The target is an ACT domain-containing protein from an unclassified Mesosutterella, possibly a single domain of it: MEAAFKEAGLALQACPYLFAVAKIADPSGIDWSVPWTFVSSTPGELSIVCQEKALPASARPVSYGWKMIRVIGKMPFDAVGVMASLSGALAREGIPLLAFSSYDTDFLFVKSVHCSRALEALEKGGCRVRR

The starting design is a 74-residue minibinder: SDESEPLVFVQQRVKTKKKTFFLTYKIFRNKDFGKGKSYVIKFYKDGKEIDRSAGAKTAKDFIDAFEKAVKKAE

A model of the two together, with the target as the first chain:
Amino acid sequence: MEAAFKEAGLALQACPYLFAVAKIADPSGIDWSVPWTFVSSTPGELSIVCQEKALPASARPVSYGWKMIRVIGKMPFDAVGVMASLSGALAREGIPLLAFSSYDTDFLFVKSVHCSRALEALEKGGCRVRR
Amino acid sequence: SDESEPLVFVQQRVKTKKKTFFLTYKIFRNKDFGKGKSYVIKFYKDGKEIDRSAGAKTAKDFIDAFEKAVKKAE
């Protein structure tokens, strides 16, 4: 099982910015000029993950102090369980995780206080960490 | 529980040989009254829960649960 993400050859890199996770009232205050902005629209909720410095004024409630870890390695079709394995490893360490895929890219968000421990756990499981 | 905040929230693009789609899953810690740590995983597609796994403990348990949910979502 743990060999699954080791065999995938994933590289991880922590982004140097602090992120917030929040609900927002509407999209009008979003600063799209600041990179690494993620918006979810579901019935009854509009939420954002963005750099803390770009947090819209309408944001509440807010969870501060997140770090983004970008997944750099390839995920071929037959490595379907790799993300589930990564997320399970962090869950077993008691590390809260938000993870999203874009079209080409995977992103992991963990609280800043846990970031080093998260990277260590994933490195022990076979990921390569780019410092 | 369904009303607690999940420990892990993932929105993942899944690419199989047949399809590409999005799958959301949340991992919750079961209460540990002397039973050891275990987890509930709930899987969602298009905002609707399509599967869950109770009592997951090992890396294999998480992978097996994910693969089962992917088959249901295909």

The site combines a target strand, Leu97 to Ser101, with a helical face running from Met83 to Arg92 and the nearby loops. The binder's first strand pairs with the target strand through backbone hydrogen bonds, while its second and third strands and its helix lie against the helical face. All structures and binding effects here are computer predictions, with no laboratory measurement behind them. Each trial mutates the template, meaning the best design so far.

Q: In the binder's helix, Phe62 packs against target Gly88. Does F62R make the design a weaker binder?

A: Yes, it is predicted to be weaker, and the complex can no longer be modelled reliably. Glycine has no side chain, so it leaves a flat patch of helix that an aromatic ring can cover. A flexible, charged arginine is probably a poor substitute.

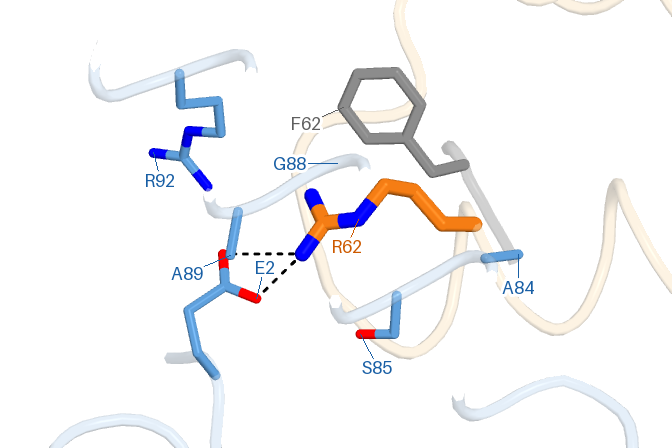
F62R near target Gly88 and Arg92, with the old side chain in gray, the new one in orange and target residues in blue. Dashes in these pictures mark polar contacts in a single prediction; some don't hold up in repeat predictions, and the text doesn't count them.

Q: Binder Phe9, in the first strand, makes backbone hydrogen bonds to target Leu97 and Ala99 and rests on Leu98 and Phe100. Arg29, in the second, grazes target Ala91 and Gly94. Should F9W with R29M be avoided?

A: Not necessarily; the pair is predicted to be neutral, and the template stays. Trp9 keeps the same contacts, suggesting room for a larger ring, while Met29 makes no lasting contact. Elsewhere, binder Tyr25 gains a hydrogen bond to target Ser87, and binder Ile63 leaves target Ser85.

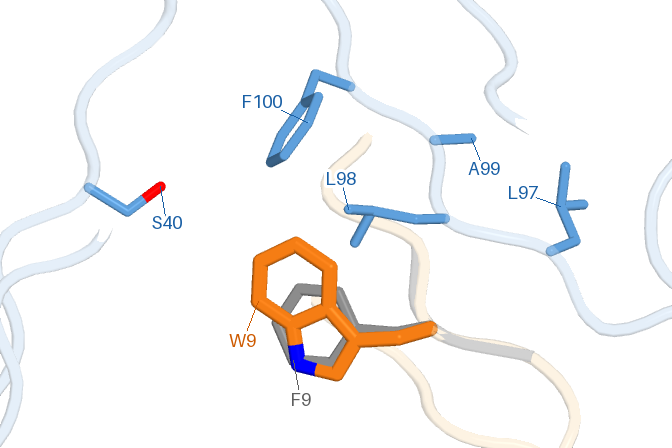
F9W beside target Leu97, Leu98, Ala99 and Phe100.

Q: Val14, in the binder's first strand, only brushes target Val80, whereas Phe66 in the helix covers target Val80, Gly81 and Ala84. Is V14I with F66L deleterious to binding?

A: Yes, the prediction is deleterious, with no dependable bound arrangement. Leucine may cover these small target residues less well than a ring does, but the two mutations cannot be judged separately.

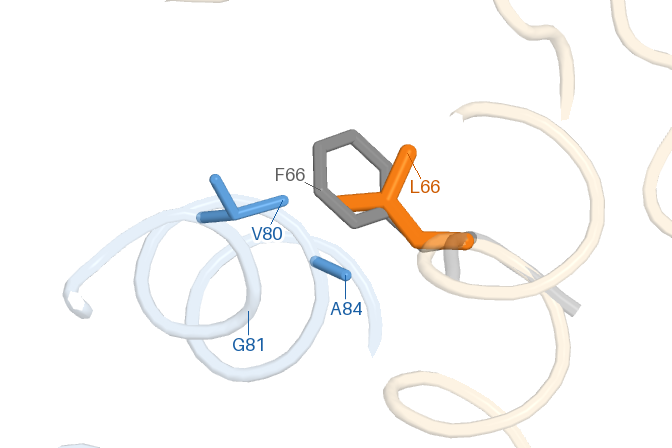
F66L beside target Val80, Gly81 and Ala84.

Q: Binder Val10 sits in the middle of the paired strand, against target Ala99. Does V10I weaken binding?

A: Yes, predicted binding is far weaker, and the binder's placement becomes uncertain. Isoleucine adds just one carbon, so the space here is probably tight enough that extra bulk disturbs the strand pairing.

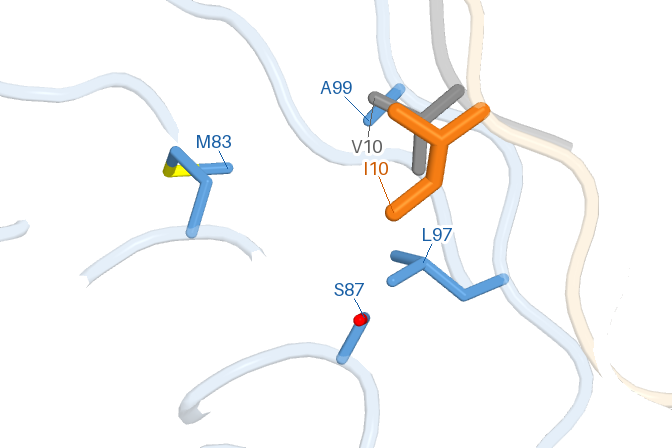
V10I among target Met83, Ser87, Leu97 and Ala99.

Q: Binder Phe62 still lies over target Gly88. Should F62A be avoided?

A: Yes, predicted binding drops sharply, and no convincing complex emerges. Alanine suits a helix and carries no charge, so the likely problem is the gap left by the missing ring.

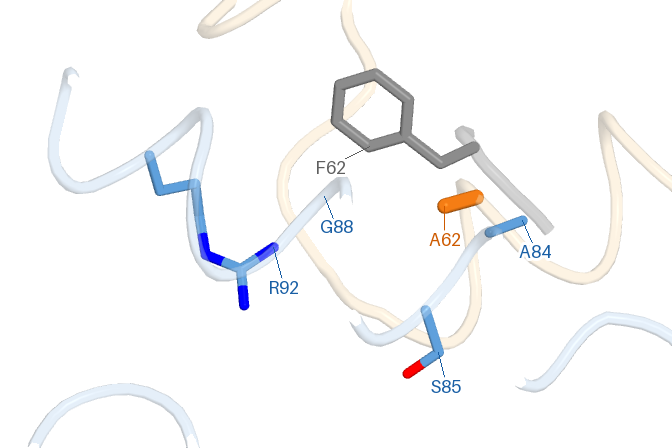
F62A near target Ala84, Ser85, Gly88 and Arg92.

Q: In the first strand, binder Gln11 forms backbone hydrogen bonds with target Ala99 and Ser101 and leans on Phe100. Is Q11L deleterious?

A: Yes, it is expected to harm binding, and the model finds no trustworthy fit. Leucine could in principle make the same backbone bonds, so the old contacts do not explain the loss. The position may prefer a polar side chain.

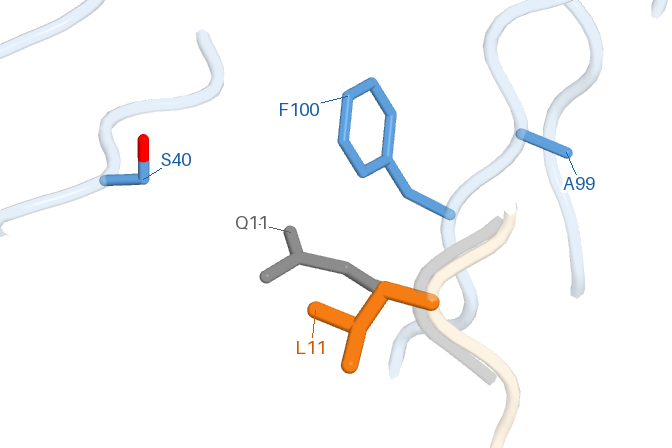
Q11L near target Ser40, Ala99 and Phe100.

Q: Thr58, in a binder loop, hardly reaches target Arg92, and Ile63 in the helix packs against target Ser85. Does T58E with I63V make a weaker binder?

A: No, a stronger one is predicted, and it becomes the template. Glu58 forms a salt bridge with target Arg92, while the smaller Val63 keeps the contact with Ser85. The charge pair is a plausible reason for the gain, though neither mutation is tested alone.

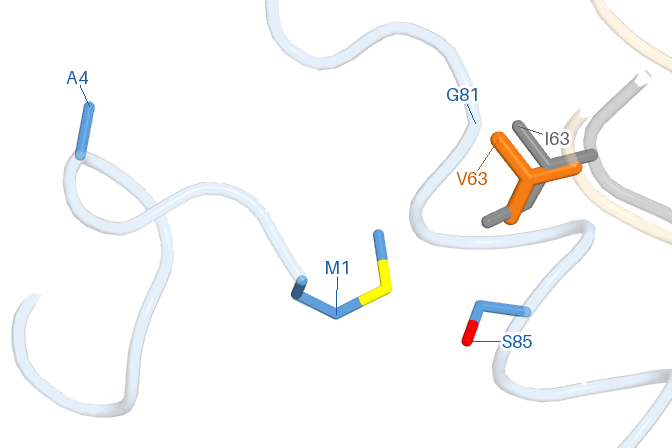
I63V near target Gly81 and Ser85.

Q: Binder Phe9 pairs with target Leu97 and Ala99 and rests on Leu98, while its neighbor Val10 meets target Ala99. Should F9A with V10M be avoided?

A: Yes, computed binding falls steeply, leaving no reliable picture of the complex. One mutation removes a ring from one face of the strand, and the other puts a longer chain into the apparently tight space on the opposite face. Either or both could be responsible.

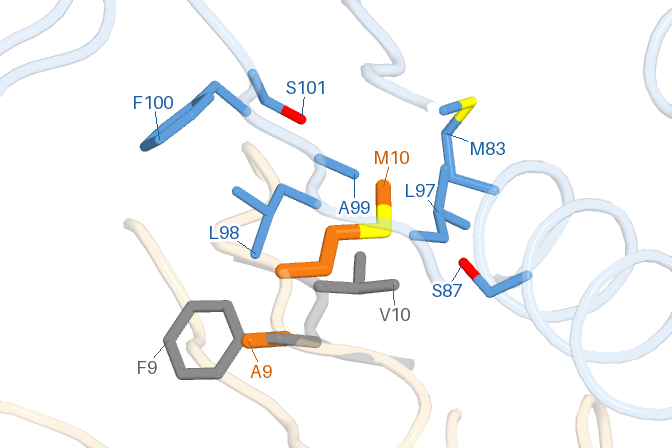
F9A and V10M along target Leu97 to Ser101, with Met83 and Ser87 nearby.

Q: In the template carrying Glu58 and Val63, binder Val10 still packs against target Ala99. Is V10I deleterious in this setting?

A: Yes, it is again predicted to be severely deleterious, with no well-defined binding position. The template's gain elsewhere does not offset what looks like local crowding.

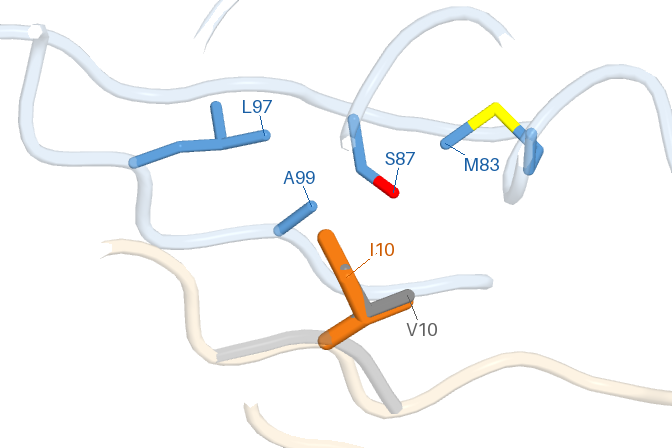
V10I beside target Ala99, with Met83, Ser87 and Leu97 around it.

Q: Binder Phe9 lays its ring on target Leu98 while its backbone bonds to Leu97 and Ala99. Does F9M make the design a weaker binder?

A: Yes, the model rates it weaker. Met9 keeps all those contacts, and binder Arg13 even gains a hydrogen bond to the backbone of target Ser102, so the contacts alone do not account for the drop. A rigid ring may sit better here than a flexible chain.

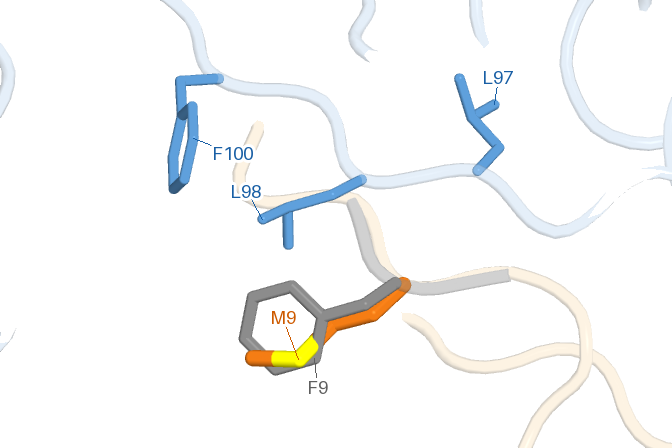
F9M beside target Leu97, Leu98 and Phe100.

Q: In the current template, binder Phe62 touches both Gly88 and Arg92 of the target. Should F62L be avoided?

A: Yes, predicted binding drops a long way. Leu62 only skims target Ala84 and Gly88. Binder Tyr39 also loses target Arg92 and binder Phe66 loses target Gly81, although Tyr25 gains a hydrogen bond to target Ser87. Being hydrophobic seems insufficient: the ring's reach and flatness probably help seat the neighboring residues too.

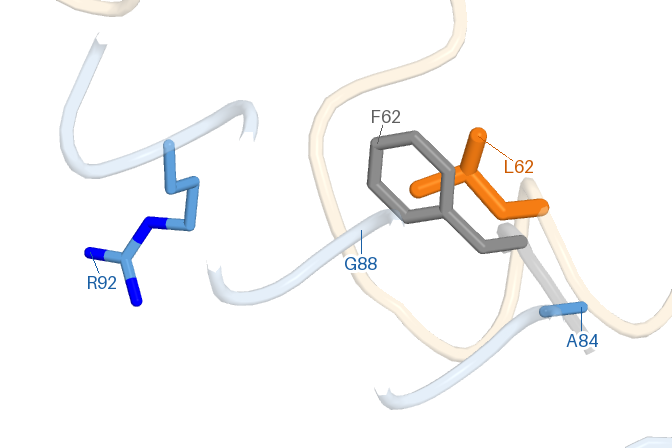
F62L facing target Ala84, Gly88 and Arg92.

Q: Binder Thr16, in a loop, makes a glancing contact with target Phe77, and Phe62 spans target Gly88 and Arg92. Is T16M with F62S deleterious?

A: Yes, it is computed to be highly deleterious, and the binder has no clear position on the target. Losing the ring to a small, polar serine could be enough, judging by the single mutations at 62. The effect of T16M remains unknown.

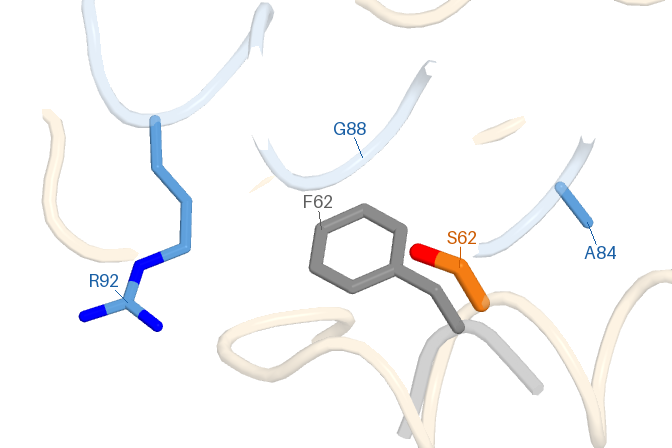
F62S facing target Ala84, Gly88 and Arg92.

Q: Binder Gln11 now meets the target through its backbone bonds to Ala99 and Ser101. Does Q11N weaken binding?

A: No, predicted binding is essentially unchanged, and the template keeps glutamine. Asn11 preserves both pairings. Set beside the leucine result, this suggests that a polar amide suits the position and that its length matters little.

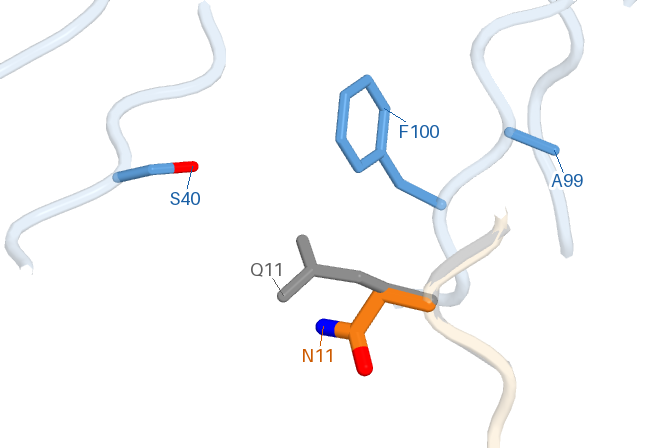
Q11N near target Ser40, Ala99 and Phe100.

Q: Further along the first strand, binder Gln12 lies against target Met83. Should Q12K be avoided?

A: No, it boosts predicted binding and is carried into the template. Lys12 still packs on Met83 and now reaches target Asp106 to form a salt bridge. Lysine probably suits this spot because it offers a hydrocarbon stem to the methionine and a positive tip to the aspartate. Binder Tyr25 also trades its packing on target Ala84 for Ser87, and gains hydrogen bonds to Ser87 and the Met83 backbone.

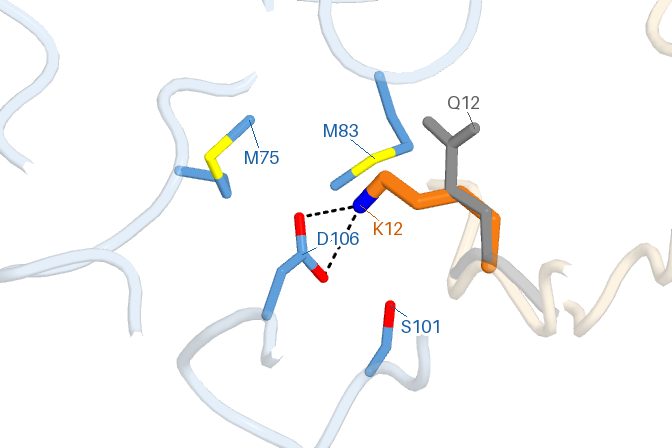
Q12K among target Met75, Met83, Ser101 and Asp106.

Q: Tyr39, in the binder's third strand, packs on target Ala91 and Arg92 and hydrogen-bonds to the Ala91 backbone. Is Y39F deleterious?

A: No; it is predicted to be advantageous and joins the template. Phe39 gives up the hydrogen bond but keeps both packing contacts. Those contacts do not explain the gain, though the hydroxyl may have cost more to pull out of water than its bond repaid.

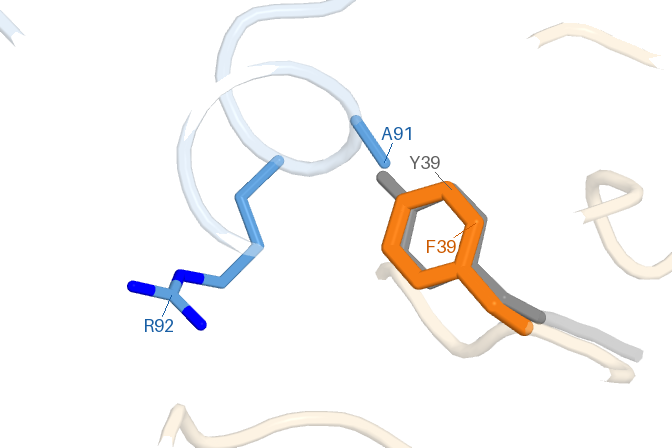
Y39F beside target Ala91 and Arg92.

Q: Binder Val8, in the first strand, nestles against target Ala91 and Leu97. Does V8L make a weaker binder?

A: Yes, a much weaker one in the prediction. Leu8 keeps both contacts and adds target Ser87, and binder Val63 picks up target Gly81. However, binder Ile27 loses target Ala91 and binder Phe62 loses target Arg92. The longer side chain probably acts as a wedge, shifting its neighbors on the target helix.

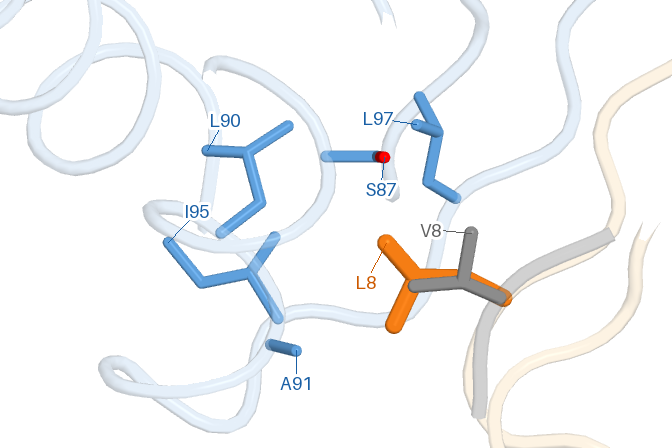
V8L among target Ser87, Leu90, Ala91, Ile95 and Leu97.

Q: Binder Phe9 pairs with target Leu97 and Ala99 and, in this template, touches both Leu98 and Phe100. Should F9H be avoided?

A: Not necessarily; it is modelled as neutral, and phenylalanine stays. His9 holds the backbone bonds and the Leu98 contact but loses Phe100. With tryptophan also tolerated in a pair, and methionine unfavorable, a flat ring seems to matter more here than hydrophobicity.

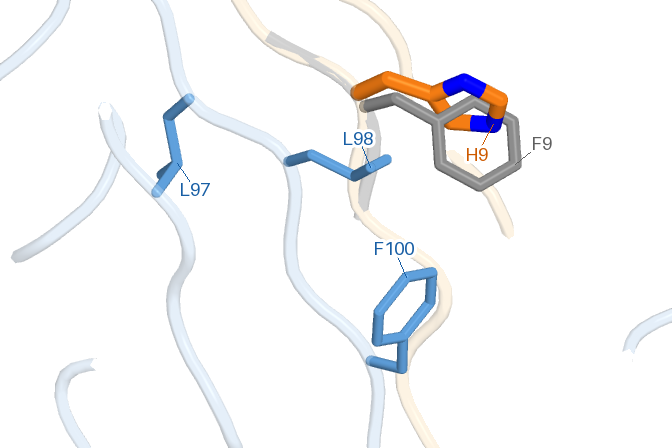
F9H beside target Leu97, Leu98 and Phe100.

Q: Tyr25, in the binder's second strand, hydrogen-bonds to the backbone of target Met83 and Ala84, and both bonds to and packs on Ser87. Binder Phe62 covers target Gly88 and Arg92. Is Y25R with F62I deleterious?

A: Yes, predicted binding suffers greatly, and no credible complex is found. Two rings leave the target helix at once. Since other replacements of Phe62 are damaging on their own, this says little about Y25R itself.

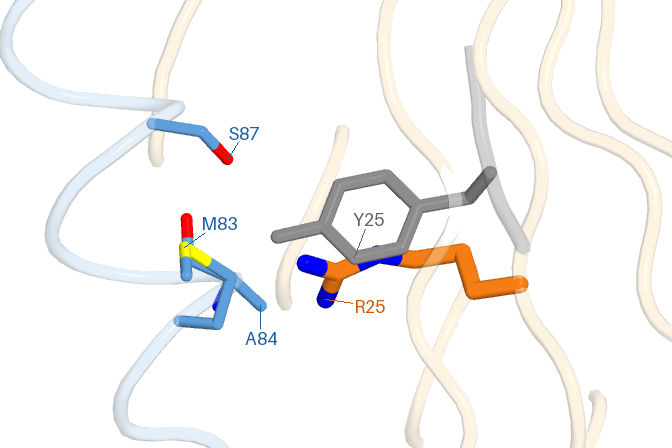
Y25R near target Met83, Ala84 and Ser87.

Q: Binder Gln11 pairs with target Ala99 and Ser101, and binder Phe39 rests on target Ala91 and Arg92. Does Q11T with F39A weaken binding?

A: Yes, the expected loss is large. Thr11 keeps its backbone bonds, but Ala39 has no stable contact with the target. Binder Phe33 moves onto target Ala91 and Arg92, and binder Phe62 loses Arg92. The missing ring at 39 is the likelier cause, although threonine may contribute.

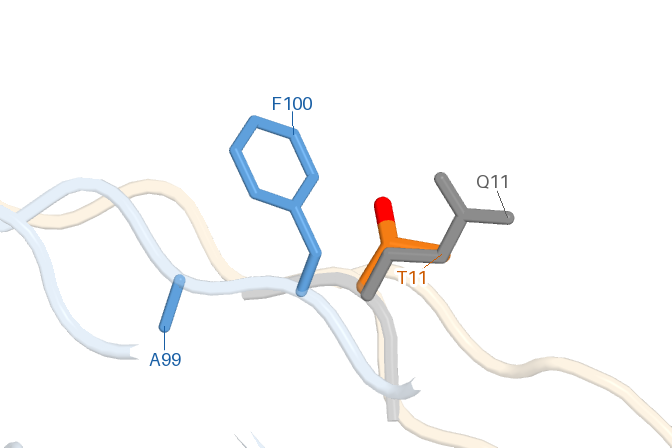
Q11T beside target Ala99 and Phe100.

The best design carries Q12K, Y39F, T58E and I63V. It is predicted to bind far better than the start, with a confidently modelled interface: SDESEPLVFVQKRVKTKKKTFFLTYKIFRNKDFGKGKSFVIKFYKDGKEIDRSAGAKEAKDFVDAFEKAVKKAE

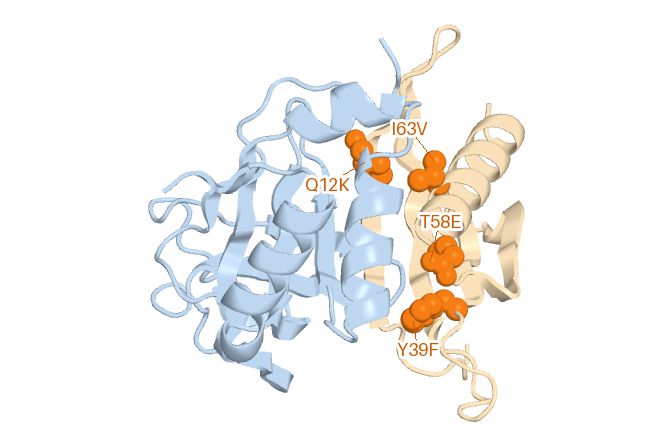
The final complex, with the target in pale blue, the binder in pale orange and the side chains that differ from the start as orange spheres.

For this target, the predictions favor a binder strand whose residues 7, 9, 11 and 13 make backbone hydrogen bonds along target Leu97 to Ser101. They prefer compact valines at binder positions 8 and 10, an aromatic ring at 9 and a polar amide at 11. Lysine at 12 is favored for packing on target Met83 while pairing with Asp106.

Against the target helix, the predictions favor phenylalanine at binder position 62, over target Gly88 and Arg92, and at 39, on target Ala91 and Arg92. Binder Tyr25, Ile27 and Phe66 complete this face and are reasonable to keep, though none is tested alone. Glu58 and Val63 are supported only as a pair, and the salt bridge from Glu58 to target Arg92 is not among the final model's contacts.

The predictions argue against extra bulk at binder positions 8 and 10, methionine at 9, leucine at 11 and, most consistently, giving up the ring at 62.